# Tuning a nanobody against a ChrR-like cupin

The starting design is a nanobody that meets its target, a ChrR-like cupin domain-containing protein from Piscirickettsiaceae, mainly through CDR2 and the nearby framework. All structures and binding effects here are computed estimates, and none has been checked by experiment.

Target sequence: MFVIKSEDNEYVESGIDGISQSSLWDNGTNGGTSLVRLKANAYFPSHSHPGWEQAYVLAGTINVGNVTLNKGDYLFAEPGDIHDARALEDTELLVFTEKGIELLENS

Starting nanobody: EVQLQASGGGLVQAGGSLRLSCAASRSNLKNSNNGWYRQAPGKQRELVASITPLNILIYPDSVKGRFAISRDNAENTVYLQMNSLKPEDTAVYYCNTDDRKRGDFWGQGTQVTVSS

The two are predicted to dock like this:
Amino acid sequence: MFVIKSEDNEYVESGIDGISQSSLWDNGTNGGTSLVRLKANAYFPSHSHPGWEQAYVLAGTINVGNVTLNKGDYLFAEPGDIHDARALEDTELLVFTEKGIELLENS
Amino acid sequence: EVQLQASGGGLVQAGGSLRLSCAASRSNLKNSNNGWYRQAPGKQRELVASITPLNILIYPDSVKGRFAISRDNAENTVYLQMNSLKPEDTAVYYCNTDDRKRGDFWGQGTQVTVSS
């Protein structure tokens, strides 16, 4: 068992403008659990999922593909799913990935 | 000083596979961007695969679908799985870590030769 207190979260830039992440757990297969913060209008380019992805909206509003998610909403993406995302306001997600994600060119 | 030891290169027939390893000492790879680069004679060094601390995977089109980067944080090692190898993949392969606190570090290259 380990605990990360919220005040000890270490956000790093994702390399995508307006998006930062704090790693909480590494599963040893390119995946794990992270907190993701997106500034309003931040755009996460189209990406593929080598494994499953789960996301829970802790705050804000985000479009994922053609679906709008609000605080308290849950997303499951199957292996092979491809989507983009755009934050409609400042947004925070709890994200779990099995095998990370792969950015696609020309979003 | 961070040290990176690359291994796993060799001679392989076209269509074959190789797995490269890059073991790190004196730094945790989980906090760094990690990448594989290659350089063929007379060519510039080019990115082959990259993984961020946040497990975002990046591949150029030339290897997409054939190469897979992975990181084992418990072993402090980054791997490159190379499948469907072509003679054009012949190069010296270098691993790299970009540590925000300590800067850029490079391993010694490992030769990959793909024969037809």
């Amino acid at each position: 068992m380990f605990v990360i207190k919220s005040e000890d979260n270490e956000y790093v830039e994702s390399g995508i403008d307006g998006i930062s992440q704090s790693s909480l757990w590494d599963n040893g297969t390119n995946g794990g659990t992270s907190l993701v913060r997106l500034k309003a209008n931040a755009y996460f380019p189209s990406h593929s999922h080598p494994g499953w992805e789960q996301a829970y909206v802790l705050a804000g509003t985000i479009n994922v593909g053609n679906v709008t998610l609000n605080k308290g909403d849950y997303l499951f993406a199957e292996p092979g799913d491809i989507h983009d995302a755009r934050a409609l306001e400042d947004t925070e997600l709890l994200v779990f990935t099995e095998k990370g994600i792969e950015l696609l060119e020309n979003s | 000083e961070v040290q990176l030891q690359a291994s796993g290169g060799g001679l392989v027939q076209a269509g074959g596979s190789l797995r490269l390893s890059c073991a790190a000492s004196r730094s945790n790879l989980k906090n760094s961007n990690n990448g594989w680069y290659r350089q063929a004679p007379g060519k510039q060094r080019e990115l082959v695969a990259s993984i961020t601390p946040l497990n975002i995977l990046i591949y150029p089109d030339s290897v997409k679908g054939r190469f897979a980067i992975s990181r084992d944080n418990a072993e402090n090692t980054v791997y490159l799985q190379m499948n469907s190898l072509k003679p054009e993949d012949t190069a010296v392969y270098y691993c790299n870590t970009d540590d925000r606190k300590r800067g850029d570090f490079w391993g010694q290259g490992t030769q990959v030769t793909v024969s037809s």

Residues are numbered sequentially along each chain, not by an antibody scheme. The binder's Asn55 and Leu57 pair backbone to backbone with a target strand running from Ile101 to Leu103. The target's Asn30, in a loop, meets the binder's Ile51, Asn55, Ile69 and Arg71. The starting design serves as the first lead.

## 1. N55S

The binder's Asn55 also hydrogen-bonds to the backbone of target Asn30 and Gly31. Can a shorter polar side chain do its job?

Result: The modelled interaction gets weaker, and no reliable pose emerges. Serine may be too short to fit against this loop.

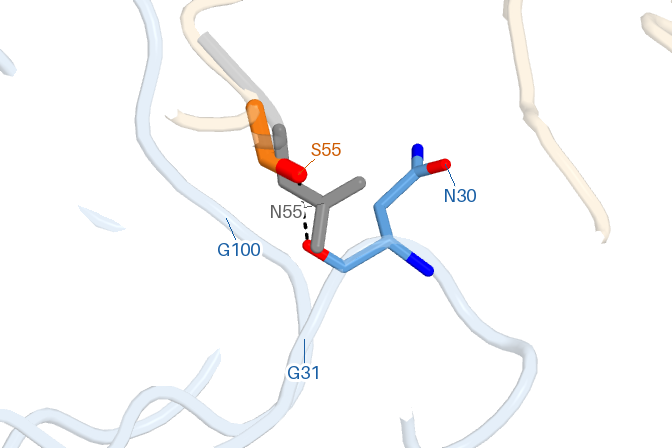
N55S beside target Asn30, Gly31 and Gly100, with the old side chain gray, the new one orange and target residues blue. In every panel, a dashed line is a polar contact in that particular model; the text follows the consensus of the predictions, so the two can differ.

## 2. I56V + L57K + R100K

Binder Ile56 rests on target Ile101 and Leu103, Leu57 lies against Glu102, and Arg100 in CDR3 grazes Glu13. What follows from trimming the first and making the others lysines?

Result: Computed binding goes down. The pose is uncertain, and no single substitution can be blamed.

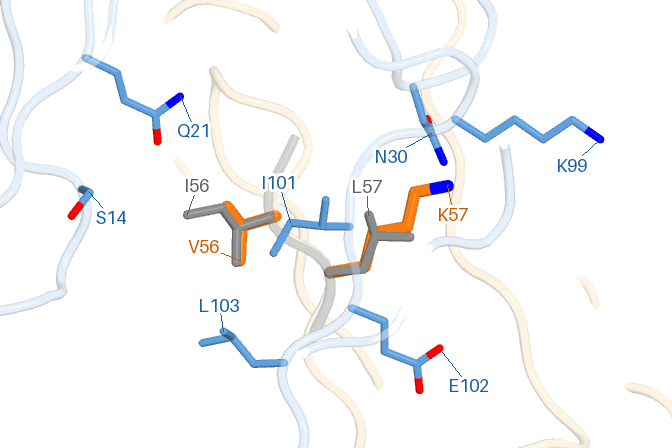
I56V and L57K, overlaid on the earlier pose, near target Ile101, Glu102 and Leu103.

## 3. L57I

Binder Leu57 makes backbone hydrogen bonds with target Ile101 and Leu103. Does it matter where its side chain branches?

Result: The substitution is predicted to destabilize the complex. Isoleucine generally suits strands, and without a dependable pose the cause is unclear.

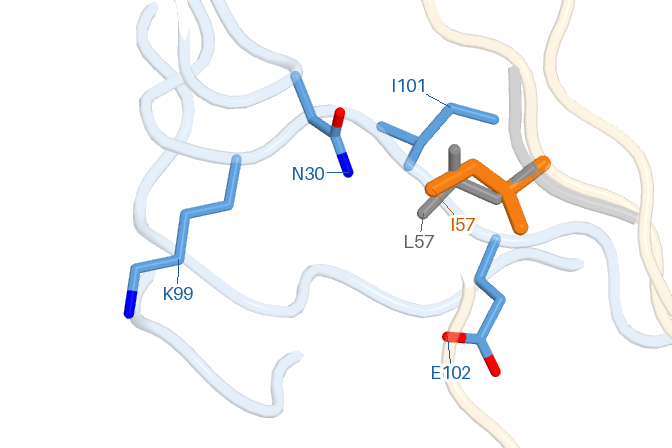
L57I near target Asn30, Ile101 and Glu102.

## 4. N55G

Binder Asn55 sits against target Asn30. What happens with no side chain there?

Result: The modelled interaction weakens, and the binder cannot be placed with confidence. Glycine probably gives up contact with the loop while loosening the backbone.

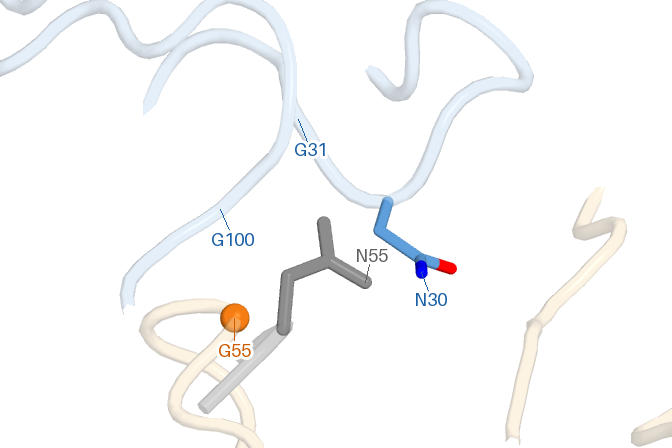
N55G beside target Asn30, Gly31 and Gly100.

## 5. L54F

Binder Leu54, in CDR2, lies on target Ser14 and Gln21. How does an aromatic ring fare there?

Result: Computed binding goes up, and this variant becomes the current lead. Phe54 keeps both contacts and reaches target Val12, so the ring likely buries more nonpolar surface.

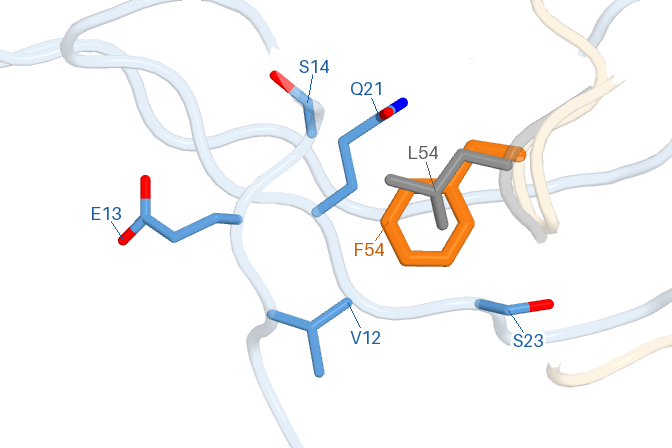
L54F among target Val12, Ser14 and Gln21.

## 6. I58V

Binder Ile58 touches target Leu103. What does removing one carbon do?

Result: Computed binding is about the same, so the current lead stays. Valine still meets Leu103, suggesting that the extra carbon adds little.

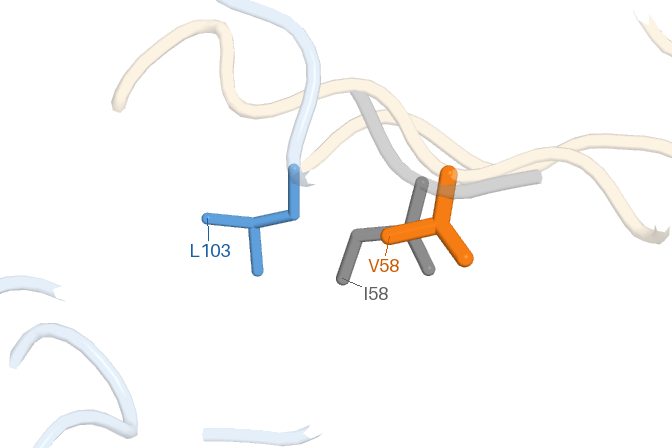
I58V next to target Leu103.

## 7. F54L + I56M + L57I

Binder Phe54 covers target Val12, Ser14 and Gln21, while Ile56 and Leu57 line the Ile101–Leu103 strand. Are other nonpolar side chains interchangeable with these?

Result: The modelled interaction gets much weaker, with no trustworthy pose. Giving up the ring plausibly contributes, but the three effects cannot be separated.

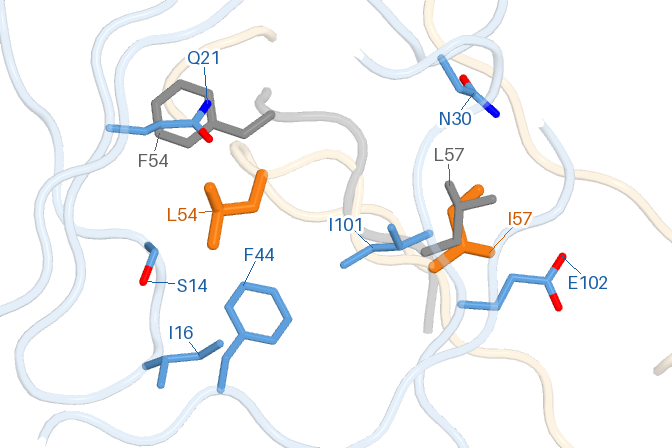
F54L and L57I near target Ser14, Gln21, Ile101 and Glu102.

## 8. I51L + L57Y + R100Y

In the current lead, Ile51 contacts target Asn30, Leu57 contacts Ile101 and Glu102, and Arg100 contacts Val12. What do a leucine and two tyrosines bring?

Result: Computed binding falls sharply. The pose is too uncertain to show which substitution is responsible.

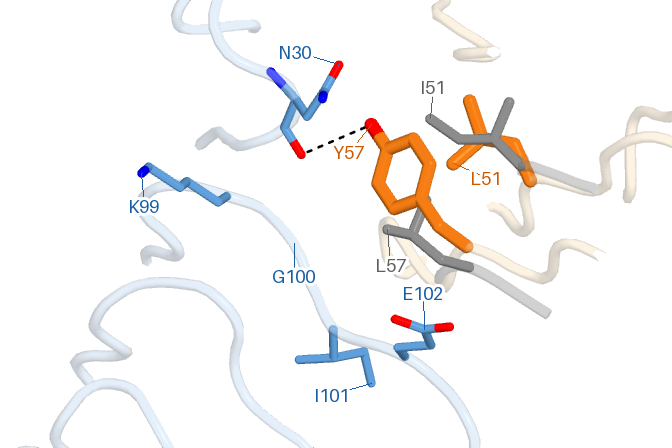
I51L and L57Y near target Asn30, Ile101 and Glu102.

## 9. D99N

Binder Asp99, in CDR3, has no steady contact with the target. Does its charge matter?

Result: Neutralizing it is predicted to destabilize the complex. Asn99 makes no lasting contact either, but binder Phe54 loses target Val12, Leu57 loses its packing on Ile101, and Asn55 loses its hydrogen bond to Gly31. The backbone of binder Pro53 gains a bond to target Gln21. The effect seems indirect, perhaps a shift in how the binder sits.

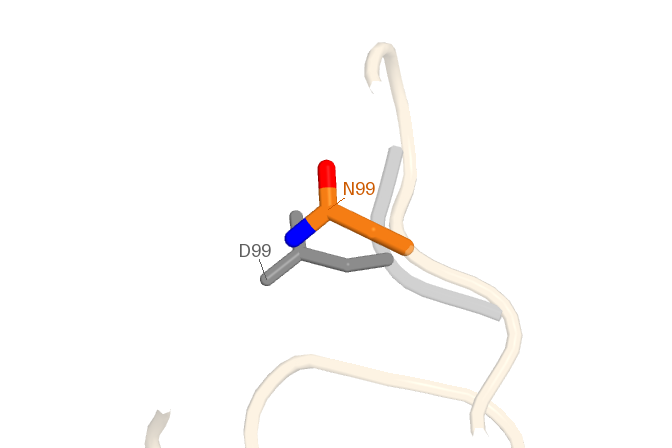
D99N, with the old binder overlaid on the new pose and no target residue close enough to draw.

## 10. P53Q

Binder Pro53, in CDR2, also lacks a steady target contact. What changes when its rigid ring gives way to glutamine?

Result: The modelled interaction gets stronger, making this the current lead. Gln53 only brushes target Val12. Binder Asn73 gains a backbone bond with target Gly28, while Asn55 loses its bond to Asn30. A freer loop may let the binder settle differently.

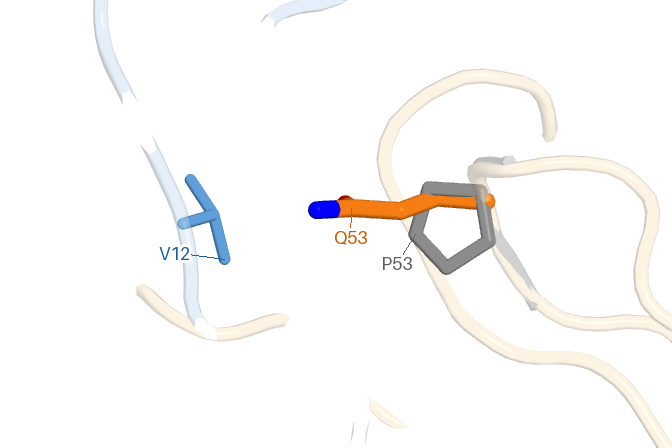
P53Q near target Val12.

## 11. F54W

Binder Phe54 spans target Val12, Ser14 and Gln21. How does a larger ring system compare?

Result: Computed binding goes down. Trp54 keeps Ser14 and Gln21 but misses Val12, suggesting a poorer shape match. Nearby, binder Asn55 regains its bond to target Asn30 and stops packing on Gly31.

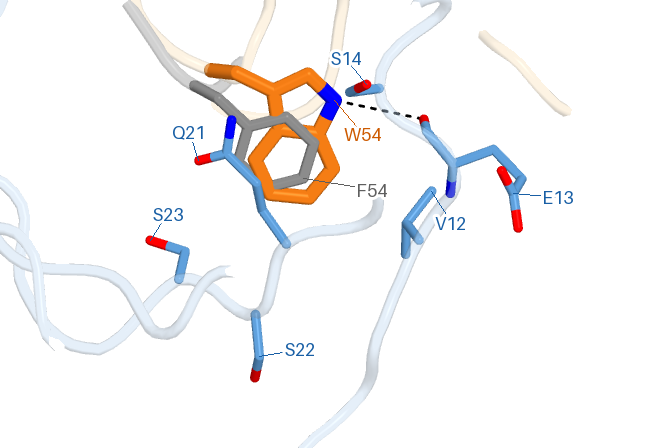
F54W among target Val12, Ser14 and Gln21.

## 12. Y59T

Binder Tyr59, in CDR2, lies against target Glu102. What would a small hydroxyl-bearing residue do instead?

Result: The modelled interaction gets weaker. Thr59 hydrogen-bonds to Glu102, and binder Asn55 recovers its bond to target Asn30, but these apparently do not replace the ring's broad contact.

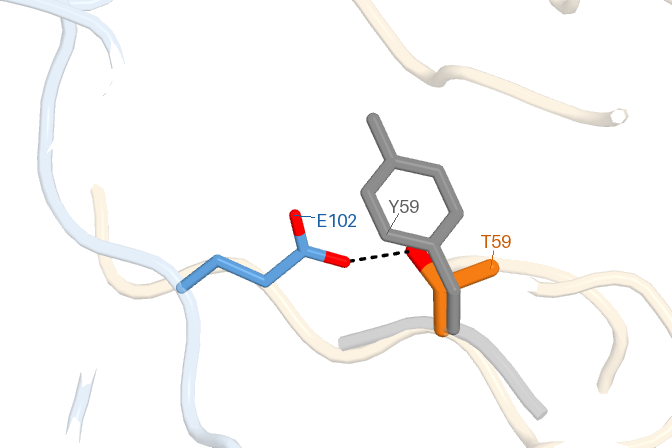
Y59T beside target Glu102.

## 13. Y59K

Target Glu102, the partner of binder Tyr59, is negatively charged. What about facing it with a positive charge?

Result: Lysine is predicted to destabilize the complex, although it packs against Glu102 and forms a salt bridge. Such pairs often gain little over contact with water, and the ring is lost again.

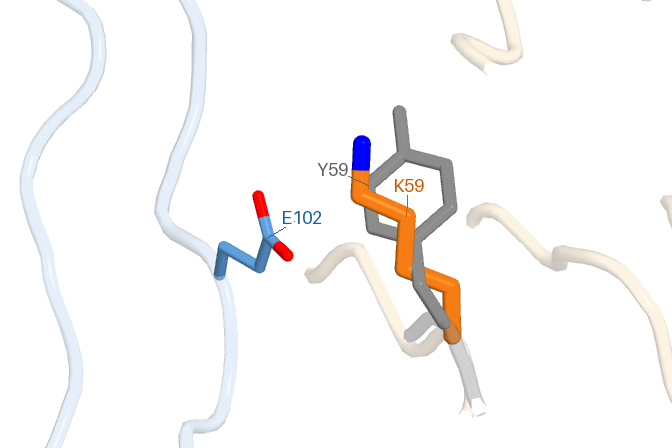
Y59K beside target Glu102.

## 14. N31D + L57I + I58V

Binder Asn31, in CDR1, has no steady target contact, while Leu57 and Ile58 run along the target's Ile101–Leu103 strand. How do these three substitutions behave together?

Result: Computed binding goes up, and all three enter the current lead. Asp31 makes no steady contact, Ile57 keeps the backbone pairing but sheds the side-chain packing, and Val58 still meets Leu103. Binder Asn55 trades its contacts with target Gly31 for a bond to Asn30.

These contacts do not explain the gain, and no one substitution earns the credit. On earlier leads, L57I alone was unfavorable and I58V was neutral, so context seems to matter.

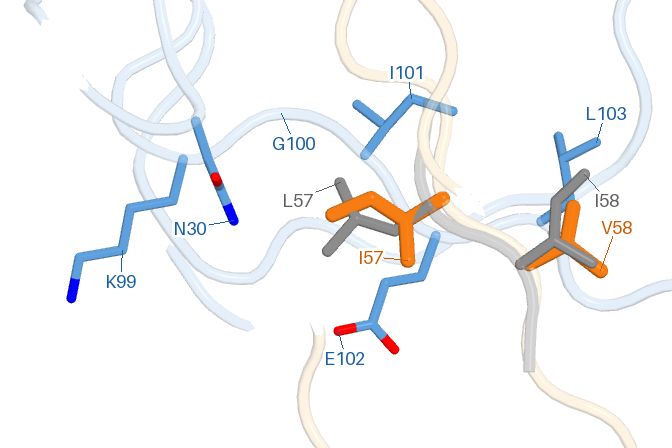
L57I and I58V along target Ile101, Glu102 and Leu103.

## 15. F54Y

Binder Phe54 still covers target Val12, Ser14 and Gln21. What does adding a hydroxyl do?

Result: The modelled interaction gets much weaker. Tyr54 keeps Val12 and Gln21, reaches Ser22 and Ser23, and hydrogen-bonds to the Gln21 backbone, but leaves Ser14. Binder Asn55 also regains target Gly31. Accommodating the hydroxyl may displace the ring, though the contacts hardly explain so large a drop.

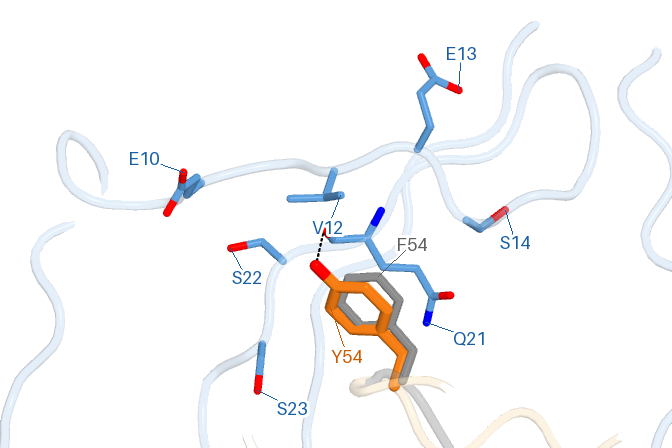
F54Y among target Val12, Ser14, Gln21, Ser22 and Ser23.

## 16. N55D

Binder Asn55 packs on target Asn30 and hydrogen-bonds to its backbone. How does an acid of similar shape compare?

Result: Computed binding is essentially unchanged, and the current lead is kept. Asp55 loses that bond but touches Asn30 and Gly31 and still pairs with Ile101. Shape may count for more than this one hydrogen bond.

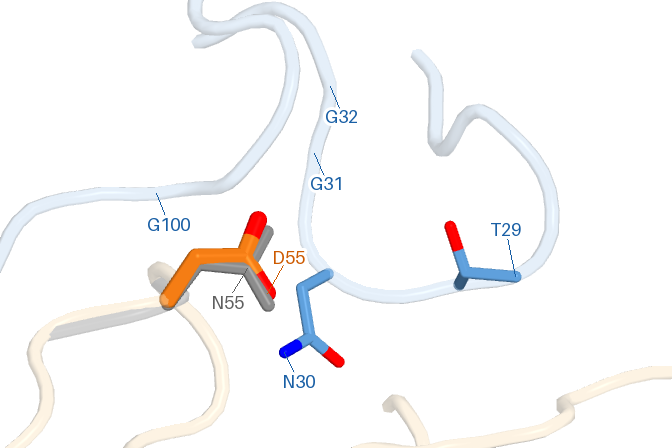
N55D beside target Asn30, Gly31 and Gly32.

## 17. N55M

Binder Asn55 sits between the target's Asn30 loop and Ile101. What about a longer, nonpolar side chain?

Result: Methionine is predicted to destabilize the complex. It makes the same contacts as aspartate, so these do not explain the difference. A compact polar group probably suits the loop better.

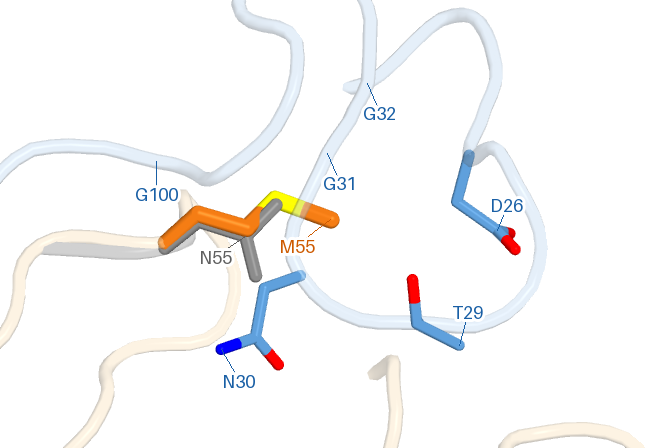
N55M near target Asp26, Asn30 and Gly31.

## 18. F54I

Binder Phe54 presents a flat face to target Val12, Ser14 and Gln21. Can a branched aliphatic residue stand in?

Result: Computed binding drops steeply. Ile54 retains Ser14 and Gln21 but loses Val12, and is probably too short to span the patch.

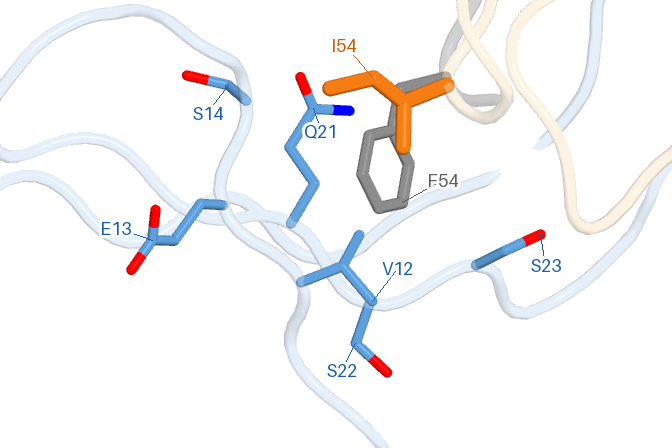
F54I among target Val12, Ser14 and Gln21.

## The final design

Variant 14 is the best overall, carrying N31D + P53Q + L54F + L57I + I58V. Its modelled interaction is much stronger than that of the starting design, and its interface is predicted with confidence.

Final nanobody: EVQLQASGGGLVQAGGSLRLSCAASRSNLKDSNNGWYRQAPGKQRELVASITQFNIIVYPDSVKGRFAISRDNAENTVYLQMNSLKPEDTAVYYCNTDDRKRGDFWGQGTQVTVSS

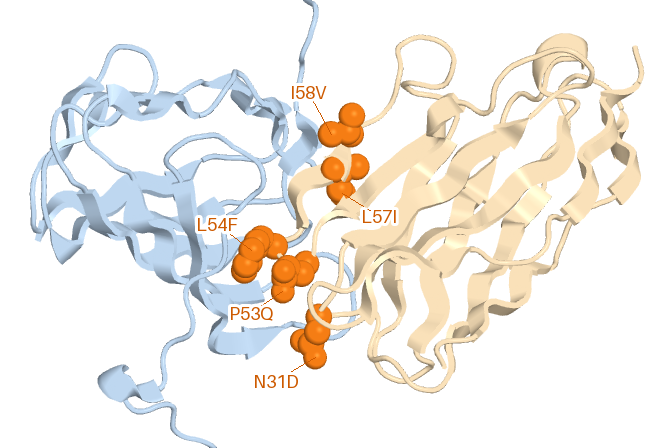
The final complex, with the target pale blue, the binder pale orange and side chains that differ from the start as orange spheres.

## What this target wants

The predictions favor a CDR2 that pairs its backbone with target Ile101 and Leu103 through binder positions 55 and 57, with branched nonpolar residues at 56 to 58. Binder Ile51 and the backbones of Ile69 and Arg71 hold target Asn30, while Asn73 engages Asp26 and Gly28.

Among the residues tried, the models prefer phenylalanine at binder position 54, spanning target Val12, Ser14 and Gln21. They favor asparagine or aspartate at 55, tyrosine at 59 against target Glu102, and glutamine over proline at 53.

They disfavor tyrosine, isoleucine or tryptophan at 54, very small residues or methionine at 55, and trading the ring at 59 for a hydrogen bond or salt bridge. Binder Asp99 is also worth keeping in these models, even though it has no steady contact with the target.